Designing a nanobody against a Bifidobacterium SCP domain protein

The target is the bacterial SCP orthologue domain-containing protein from Bifidobacterium psychraerophilum.

Target sequence: MSVIRNQDLESGRAALERWHGLALHQAAAGDAKAHVDLPRKDYAMAVRYSLYLLTLRAPGGAVEVRVAPWGAVKILDGPSSDPHNLTPPDTIELDPDVWLRVACGITSWSSERDSGHISAMGERDDLSRLLPLLSAEHPQA

Starting nanobody, numbered sequentially along the chain: EVQLVESGGGLVQTGDSLRLSCAASGSDLGRYPTAWFRQAPGKQRELVARVAGIFPPLYADFAKVRFTISRDTAKQTVYLQMSSLRPEDTAVYYCAVLEDAKFYWGQGTQVTVSS

Backbone model:
């Protein structure tokens, strides 16, 4: 099941673009962790589109990334001991603002984790090698 | 260390065009968001344009028609082509890269547009 419908991909991309521009502006003013003022529908689409990009970069089912209330995806291959993902996935949960910041590189994964903004259960609890999502040259996960 | 050097500013007249350049070292401009900002005296620094990964360039409303950002990753240089310049465009223009969640700034280049 896709986190975003094909017909919504363009609006999702546009929402993420707008979020990123506003976030860059705020971060340049020294306020990187401030809430970005964007309508609720655009926030939802930005989250869903960015989660979709994550699934393209790291396809799989071993880790569930949850960004409530807007969506969740499963990513990454399981360990060799569970090649068919028969056990429940590891989980990562974070708020929409936190997710969008790390996905766009506004803040680092480690800074958000150290501030207590990322809840993770399982071995694969660090997505920093997959982030940010904004470069086509970053398939190294 | 990341270093950014802007060039191409100057005094021009209303309606003129100007091309700003920003040469980067110690960074990979193809990997990280790169942007032009500007700051007029007594005003907050504001985003002019941004290039980032797979997205089309993003422009502030005042720049959408008149300015073009581009990037040459082989030369590690980002450009801002400005046309139809107005006195309101007078500002120090800064190149910036957001790498590892930290902004790196050039020292800026002054653009002054006379009537």
């Amino acid at each position: 099941m896709s986190v975003i419908r094909n017909q919504d991909l363009e609006s999702g991309r546009a929402a993420l673009e707008r979020w990123h521009g506003l976030a860059l502006h705020q971060a340049a003013a020294g306020d990187a962790k401030a809430h970005v003022d964007l309508p609720r529908k655009d926030y939802a689409m930005a989250v869903r589109y960015s989660l979709y990009l994550l699934t393209l970069r790291a396809p799989g089912g071993a880790v569930e990334v949850r960004v409530a209330p807007w969506g969740a995806v499963k990513i990454l291959d399981g360990p060799s001991s569970d090649p068919h993902n028969l056990t429940p996935p590891d989980t990562i949960e974070l708020d929409p603002d936190v997710w969008l910041r790390v996905a766009c590189g506004i803040t680092s994964w480690s800074s958000e984790r150290d501030s207590g903004h990322i809840s993770a259960m399982g071995e694969r609890d660090d997505l920093s090698r997959l982030l940010p999502l904004l470069s086509a040259e970053h398939p190294q996960a | 260390e990341v270093q950014l050097v802007e060039s191409g500013g100057g005094l021009v007249q209303t309606g003129d065009s100007l091309r700003l350049s920003c040469a980067a070292s110690g960074s990979d401009l193809g990997r990280y968001p790169t942007a032009w900002f500007r700051q007029a005296p007594g005003k907050q620094r504001e985003l002019v344009a941004r290039v980032a990964g797979i997205f089309p360039p993003l422009y502030a409303d005042f720049a959408k028609v008149r300015f073009t950002i581009s990037r040459d990753t082989a030369k590690q240089t980002v450009y801002l082509q400005m046309s139809s310049l107005r006195p309101e465009d007078t500002a120090v223009y800064y190149c910036a890269v957001l790498e590892d969640a930290k902004f790196y700034w050039g020292q800026g280049t002054q653009v002054t547009v006379s009537s």

Every structure here is computed, and every verdict on binding is a prediction from a modelled interface, not a measurement.

Do P33I, G53N and F55L together strengthen or weaken the nanobody's complex with the target? They are predicted to strengthen it greatly. In CDR1, I33 rests on target H20 as the proline did. In CDR2, N53 lies against target P132 and L134, and its backbone hydrogen bond moves from target L134 to S135. L55 keeps target L16 and E17, trading R13 and L134 for H20. The binder shifts, bringing its I54 against target L16 and A103. A snugger nonpolar fit may explain the gain, though no single swap can take the credit. This design becomes the parent.

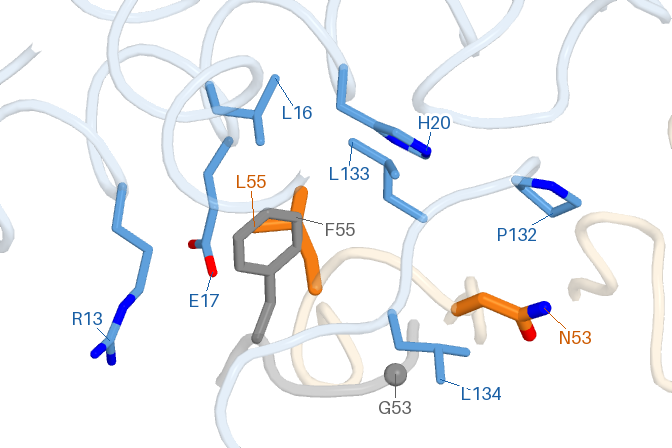
F55L and G53N near target R13, L16, E17, H20 and P132 to L134, with old side chains gray, new ones orange and target residues blue. Each close-up shows one of several predicted models, with close polar atoms joined by dashes; a bond that most other predictions lack is treated as absent in the text.

Is E99D likely to strengthen binding? No, it is predicted to weaken it sharply. E99 in CDR3 only grazes target I106, and the shorter aspartate has no lasting contact. Yet the binder moves, its R50 losing a hydrogen bond to target H20 and its I54 leaving target L16. The local contacts do not explain so large an effect. The parent stays.

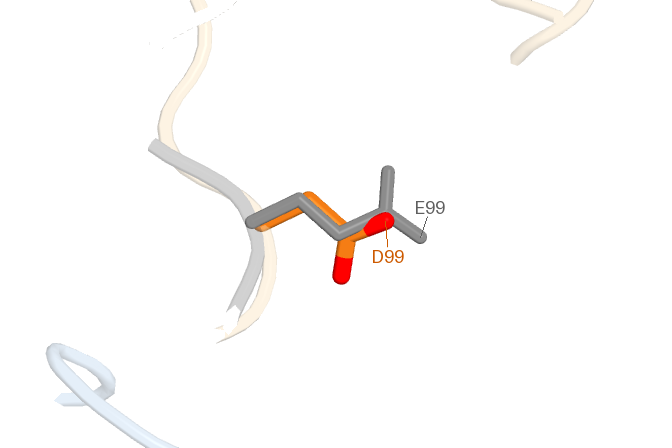
E99D, with no target residue close enough to draw.

Would I33L, L55V and L98N improve, impair or maintain binding? They are expected to impair it severely. In the parent, I33 touches target H20, L55 covers target L16, E17 and H20, and L98 in CDR3 meets target A27 and I106. The new design cannot be placed reliably on the target. A polar asparagine may suit its nonpolar neighbours poorly, but the three effects cannot be separated. None is kept.

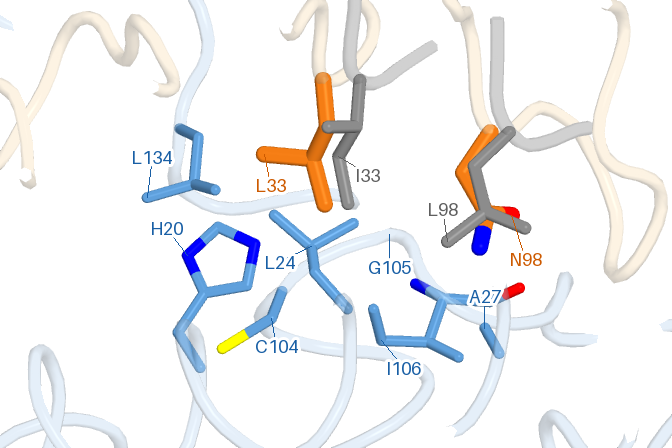
I33L and L98N with target H20, L24, A27, C104 to I106 and L134.

If we introduce I54M, does binding go down? Yes, predicted binding drops steeply. The parent's I54 nestles among target L16, L53, A103, C104 and L133, and makes a backbone hydrogen bond with L133. Methionine reaches only target L53, L133 and L134, the bond is gone, and the binder shifts. This hydrophobic pocket seems to fit isoleucine's shape better than a longer, flexible chain, so I54 stays.

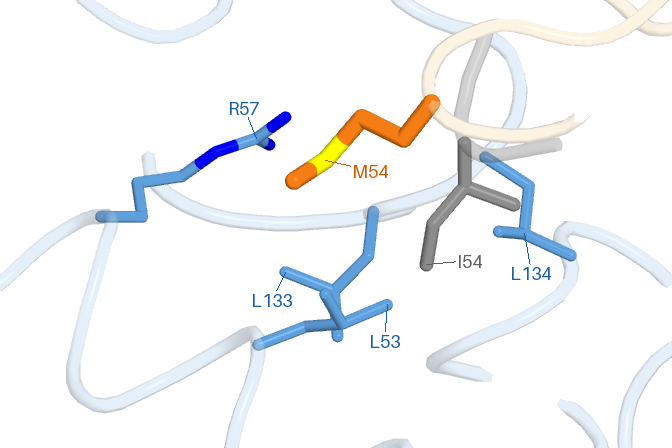
I54M with target L53, R57, L133 and L134, the old binder laid onto the new pose.

Is I33M favourable or unfavourable for binding? Unfavourable, by the prediction. Methionine leans on target L24 where isoleucine met H20, and the binder's framework W105 loses touch with target A28. Being hydrophobic is apparently not enough at position 33. The parent is unchanged.

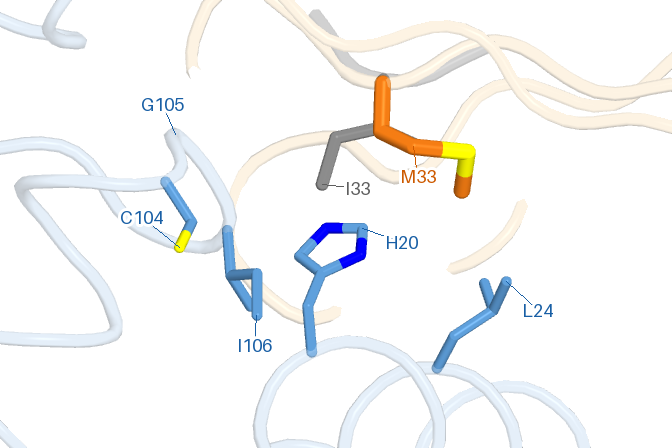
I33M beside target H20, L24, C104, G105 and I106.

Would R50G be a gain or a loss for binding? Neither, as computed binding is about the same. R50 in CDR2 hydrogen bonds to target H20 and lies against H20 and L24. Glycine gives all of that up, while the binder's framework L47 picks up target H25. The arginine's contacts look substantial but seem dispensable. With no gain from the swap, the parent keeps R50.

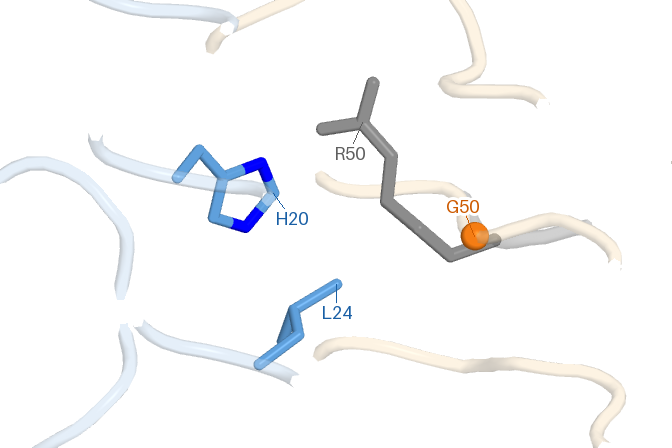
R50G beside target H20 and L24.

Do R50T, L98Y and A101Y strengthen or weaken the complex? They weaken the modelled complex considerably. T50 loses the hydrogen bond to target H20 and only brushes L24. Y98 keeps target A27 and I106, adding L24 and a hydrogen bond to the I106 backbone. Y101 spreads over target G105 to S108, but gives up alanine's contact with target K33 and its backbone bond with I106. The binder shifts, and its N53 loses target L134 and S135. The bulkier CDR3 may win its contacts at the expense of CDR2. All three swaps are dropped.

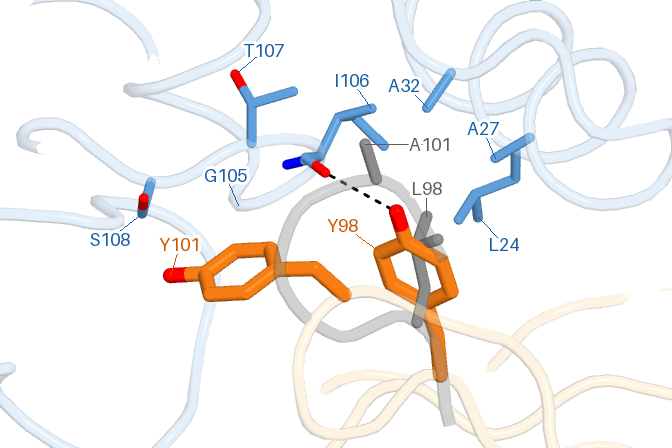
L98Y and A101Y with target L24, A27, A32 and G105 to S108.

Are R31V, E99Y and F103W likely to strengthen binding? No, they are predicted to weaken it greatly. In CDR1, V31 settles on target P132, which arginine only skimmed. Y99 loses glutamate's faint touch on target I106, and W103 in CDR3 covers the same target L24, A27 and A28 as phenylalanine. Elsewhere, binder I33 slips from target H20 to L24, and binder L47 and W105 lose target L24 and A28 respectively. The larger ring may crowd this helix, though its effect is not isolated. The parent stands.

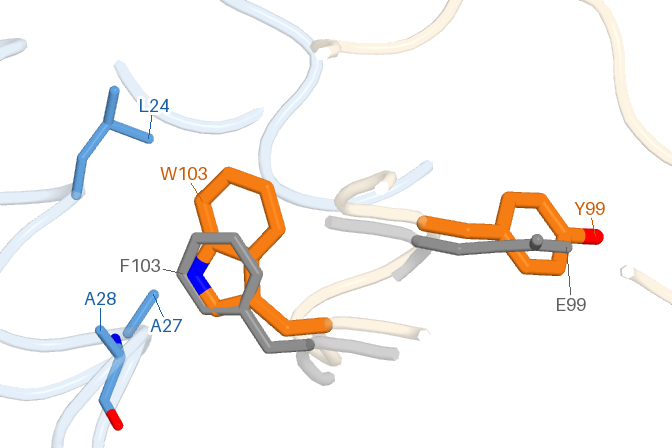
F103W and E99Y with target L24, A27 and A28.

Would R50L, A101F and F103L improve, impair or maintain binding? The prediction is a severe impairment. The design finds no dependable position on the target, so its contacts cannot be read. In the parent, R50 and F103 both touch target L24, while A101 sits close enough to target I106 for their backbones to hydrogen bond. A large ring at 101 might be hard to accommodate there. These swaps are discarded.

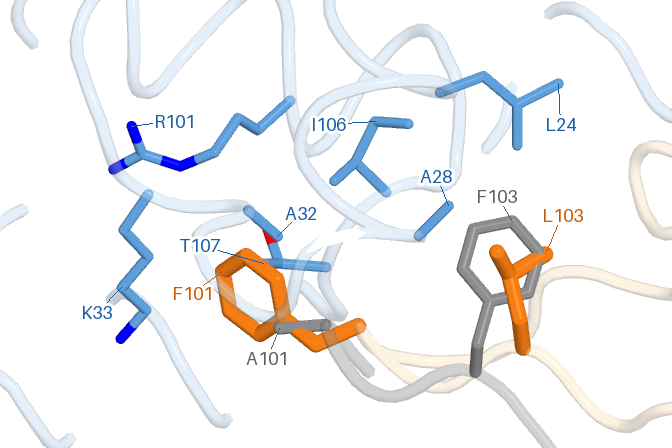
A101F and F103L with target L24, A28, A32, K33, R101, I106 and T107.

If we introduce I54L, does binding go down? Yes, computed binding falls a long way. Leucine touches only target L133 and L134, losing L16, L53, A103, C104 and the backbone bond with L133. The neighbouring binder L55 also lets go of target H20. Leucine has the same atoms as isoleucine but branches one carbon farther from the backbone, which suggests that this pocket selects for shape. The parent retains I54.

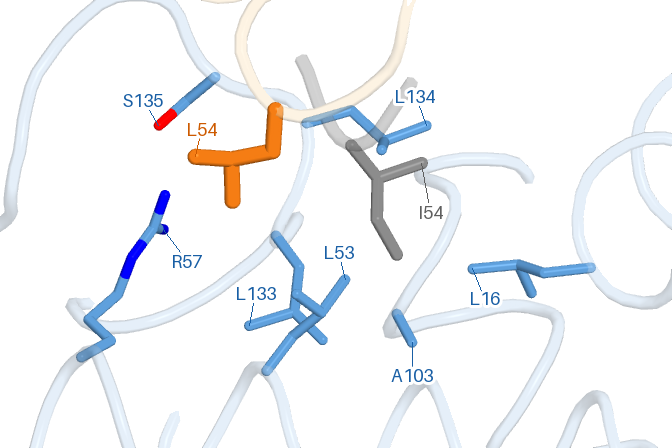
I54L among target L16, L53, R57, A103 and L133 to S135.

Is the combination of R50L, I54L and E99Y favourable or unfavourable? It is predicted to be unfavourable. L50 keeps target L24 but loses H20, and Y99 reaches target S108. L54 meets target C104 and L133 to S135, again missing L16, L53 and A103. The setback is smaller than with I54L alone, so the other swaps may compensate in part, but none is carried forward.

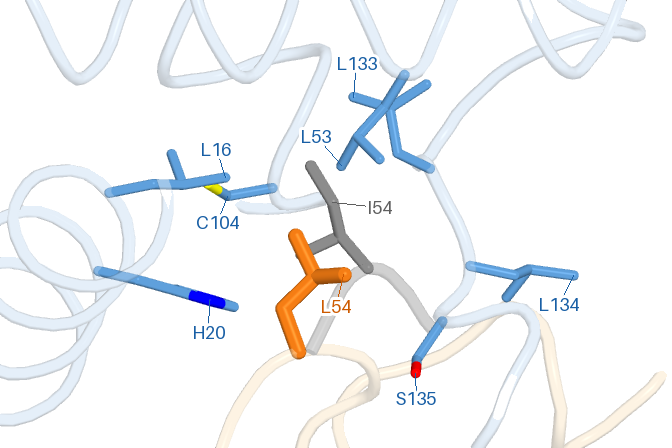
I54L among target L16, H20, L53, C104 and L133 to S135.

Would I33M, N53Y and P57R be a gain or a loss for binding? A large predicted loss, and no trustworthy arrangement of the complex emerges. I33M was already harmful alone. Tyrosine adds bulk where the parent's N53 follows the target loop from P132 to S135, and replacing P57, which has no regular target contact, could loosen CDR2. Either might add to the damage. The parent remains.

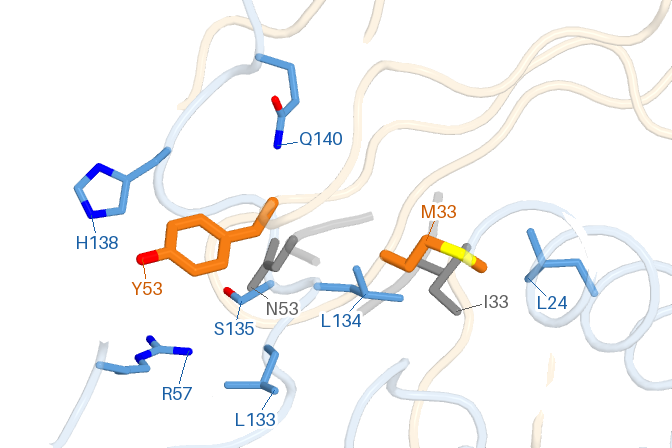
N53Y and I33M with target L24, R57, L133 to S135, H138 and Q140.

Does I33L alone strengthen or weaken the complex? It is predicted to weaken it greatly. Leucine keeps target H20 and adds L24, but the binder moves. Its L47 comes off target L24, and its I54 gains target L134 while losing L16 and A103. Isoleucine at 33 may help seat the rest of the interface in a way that neither leucine nor methionine does, and it stays.

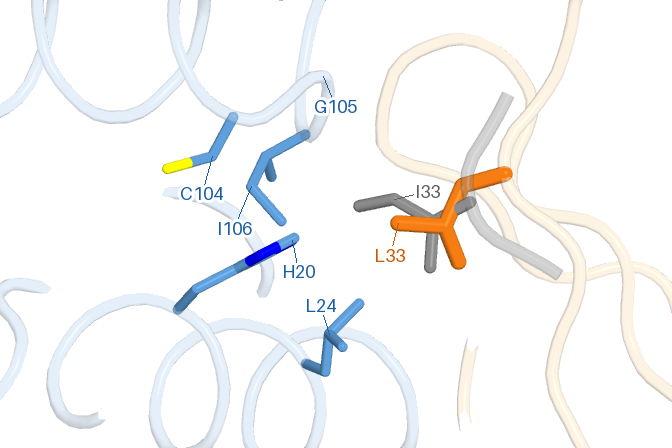
I33L beside target H20, L24, C104, G105 and I106.

Is F103L likely to strengthen binding? No, it looks neutral in the model. Leucine still covers target A27 and A28, although it no longer reaches L24, and binder D100 loses a hydrogen bond to target S108. A smaller hydrophobic side chain seems adequate over these two alanines. The parent keeps F103.

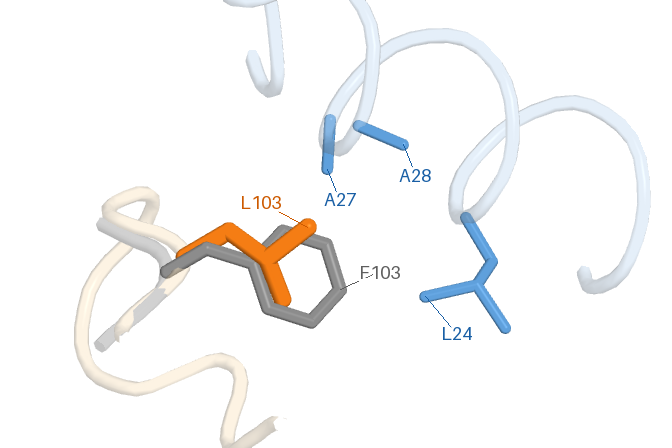
F103L beside target L24, A27 and A28.

Would L55E improve, impair or maintain binding? It is expected to impair it. Leucine lies across target L16, E17 and H20, whereas glutamate finds no stable partner. The binder shifts, its I33 leaving target H20 and its I54 leaving target L16. A negative charge is plausibly unwelcome beside target E17 and the nonpolar L16. The swap is not kept.

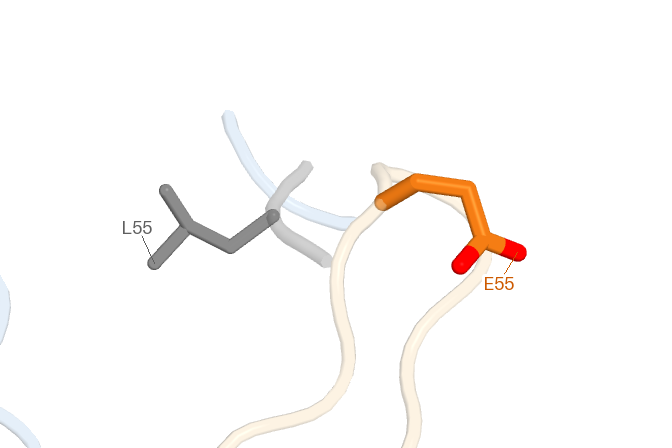
L55E, with the old binder laid onto the new pose and no target residue close enough to draw.

If we introduce L58A, does binding go down? No, predicted binding goes up. Leucine and alanine at this CDR2 position both make only glancing contact with target E17, so their contacts do not explain the gain. In the resulting model, binder R50 forms a salt bridge with target E17, and a smaller neighbour might make room for it, but that is conjecture. The swap is kept.

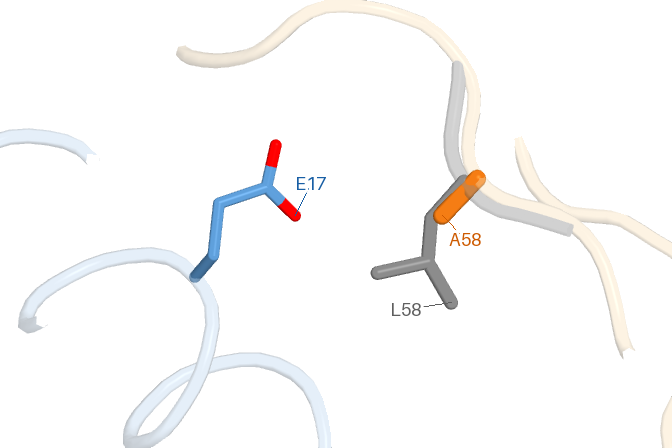
L58A beside target E17.

The best design overall carries P33I, G53N, F55L and L58A. Its interface is modelled with confidence, and it is predicted to bind far better than the starting nanobody.

Final sequence: EVQLVESGGGLVQTGDSLRLSCAASGSDLGRYITAWFRQAPGKQRELVARVANILPPAYADFAKVRFTISRDTAKQTVYLQMSSLRPEDTAVYYCAVLEDAKFYWGQGTQVTVSS

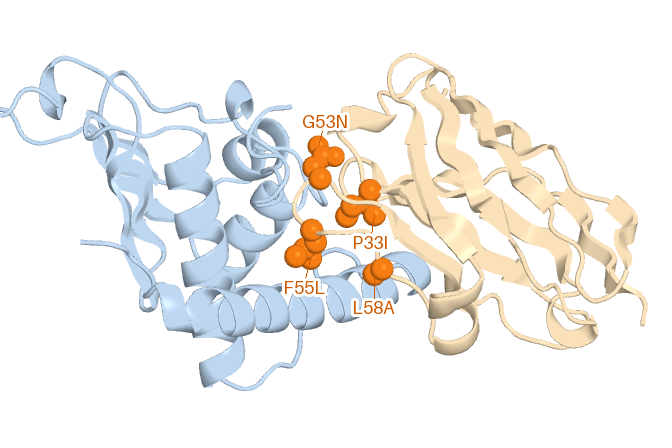
The whole final complex, with the target pale blue, the binder pale orange and side chains that differ from the start as orange spheres.

The predictions favour a binder anchored by two isoleucines, I54 in the pocket of target L16, L53, A103, C104 and L133, and I33 against target H20. Leucine and methionine are poorer substitutes at both. Beside I54, the favoured design has N53 pairing its backbone with target S135, a nonpolar L55 over target L16, E17 and H20, and a small alanine at 58. In CDR3, L98 covers target A27 and I106, D100 and A101 hydrogen bond to the target's I106 backbone, and either phenylalanine or leucine at 103 serves over target A27 and A28. Binder R50 appears to matter less than its contacts suggest.

The predictions argue against a negative charge at binder position 55 and against shortening E99 to aspartate. Designs that add large aromatic side chains at 53, 98, 99, 101 or 103 also fare poorly, though always alongside other swaps. Extra contacts are not expected to help if they pull the binder's I54 from its pocket.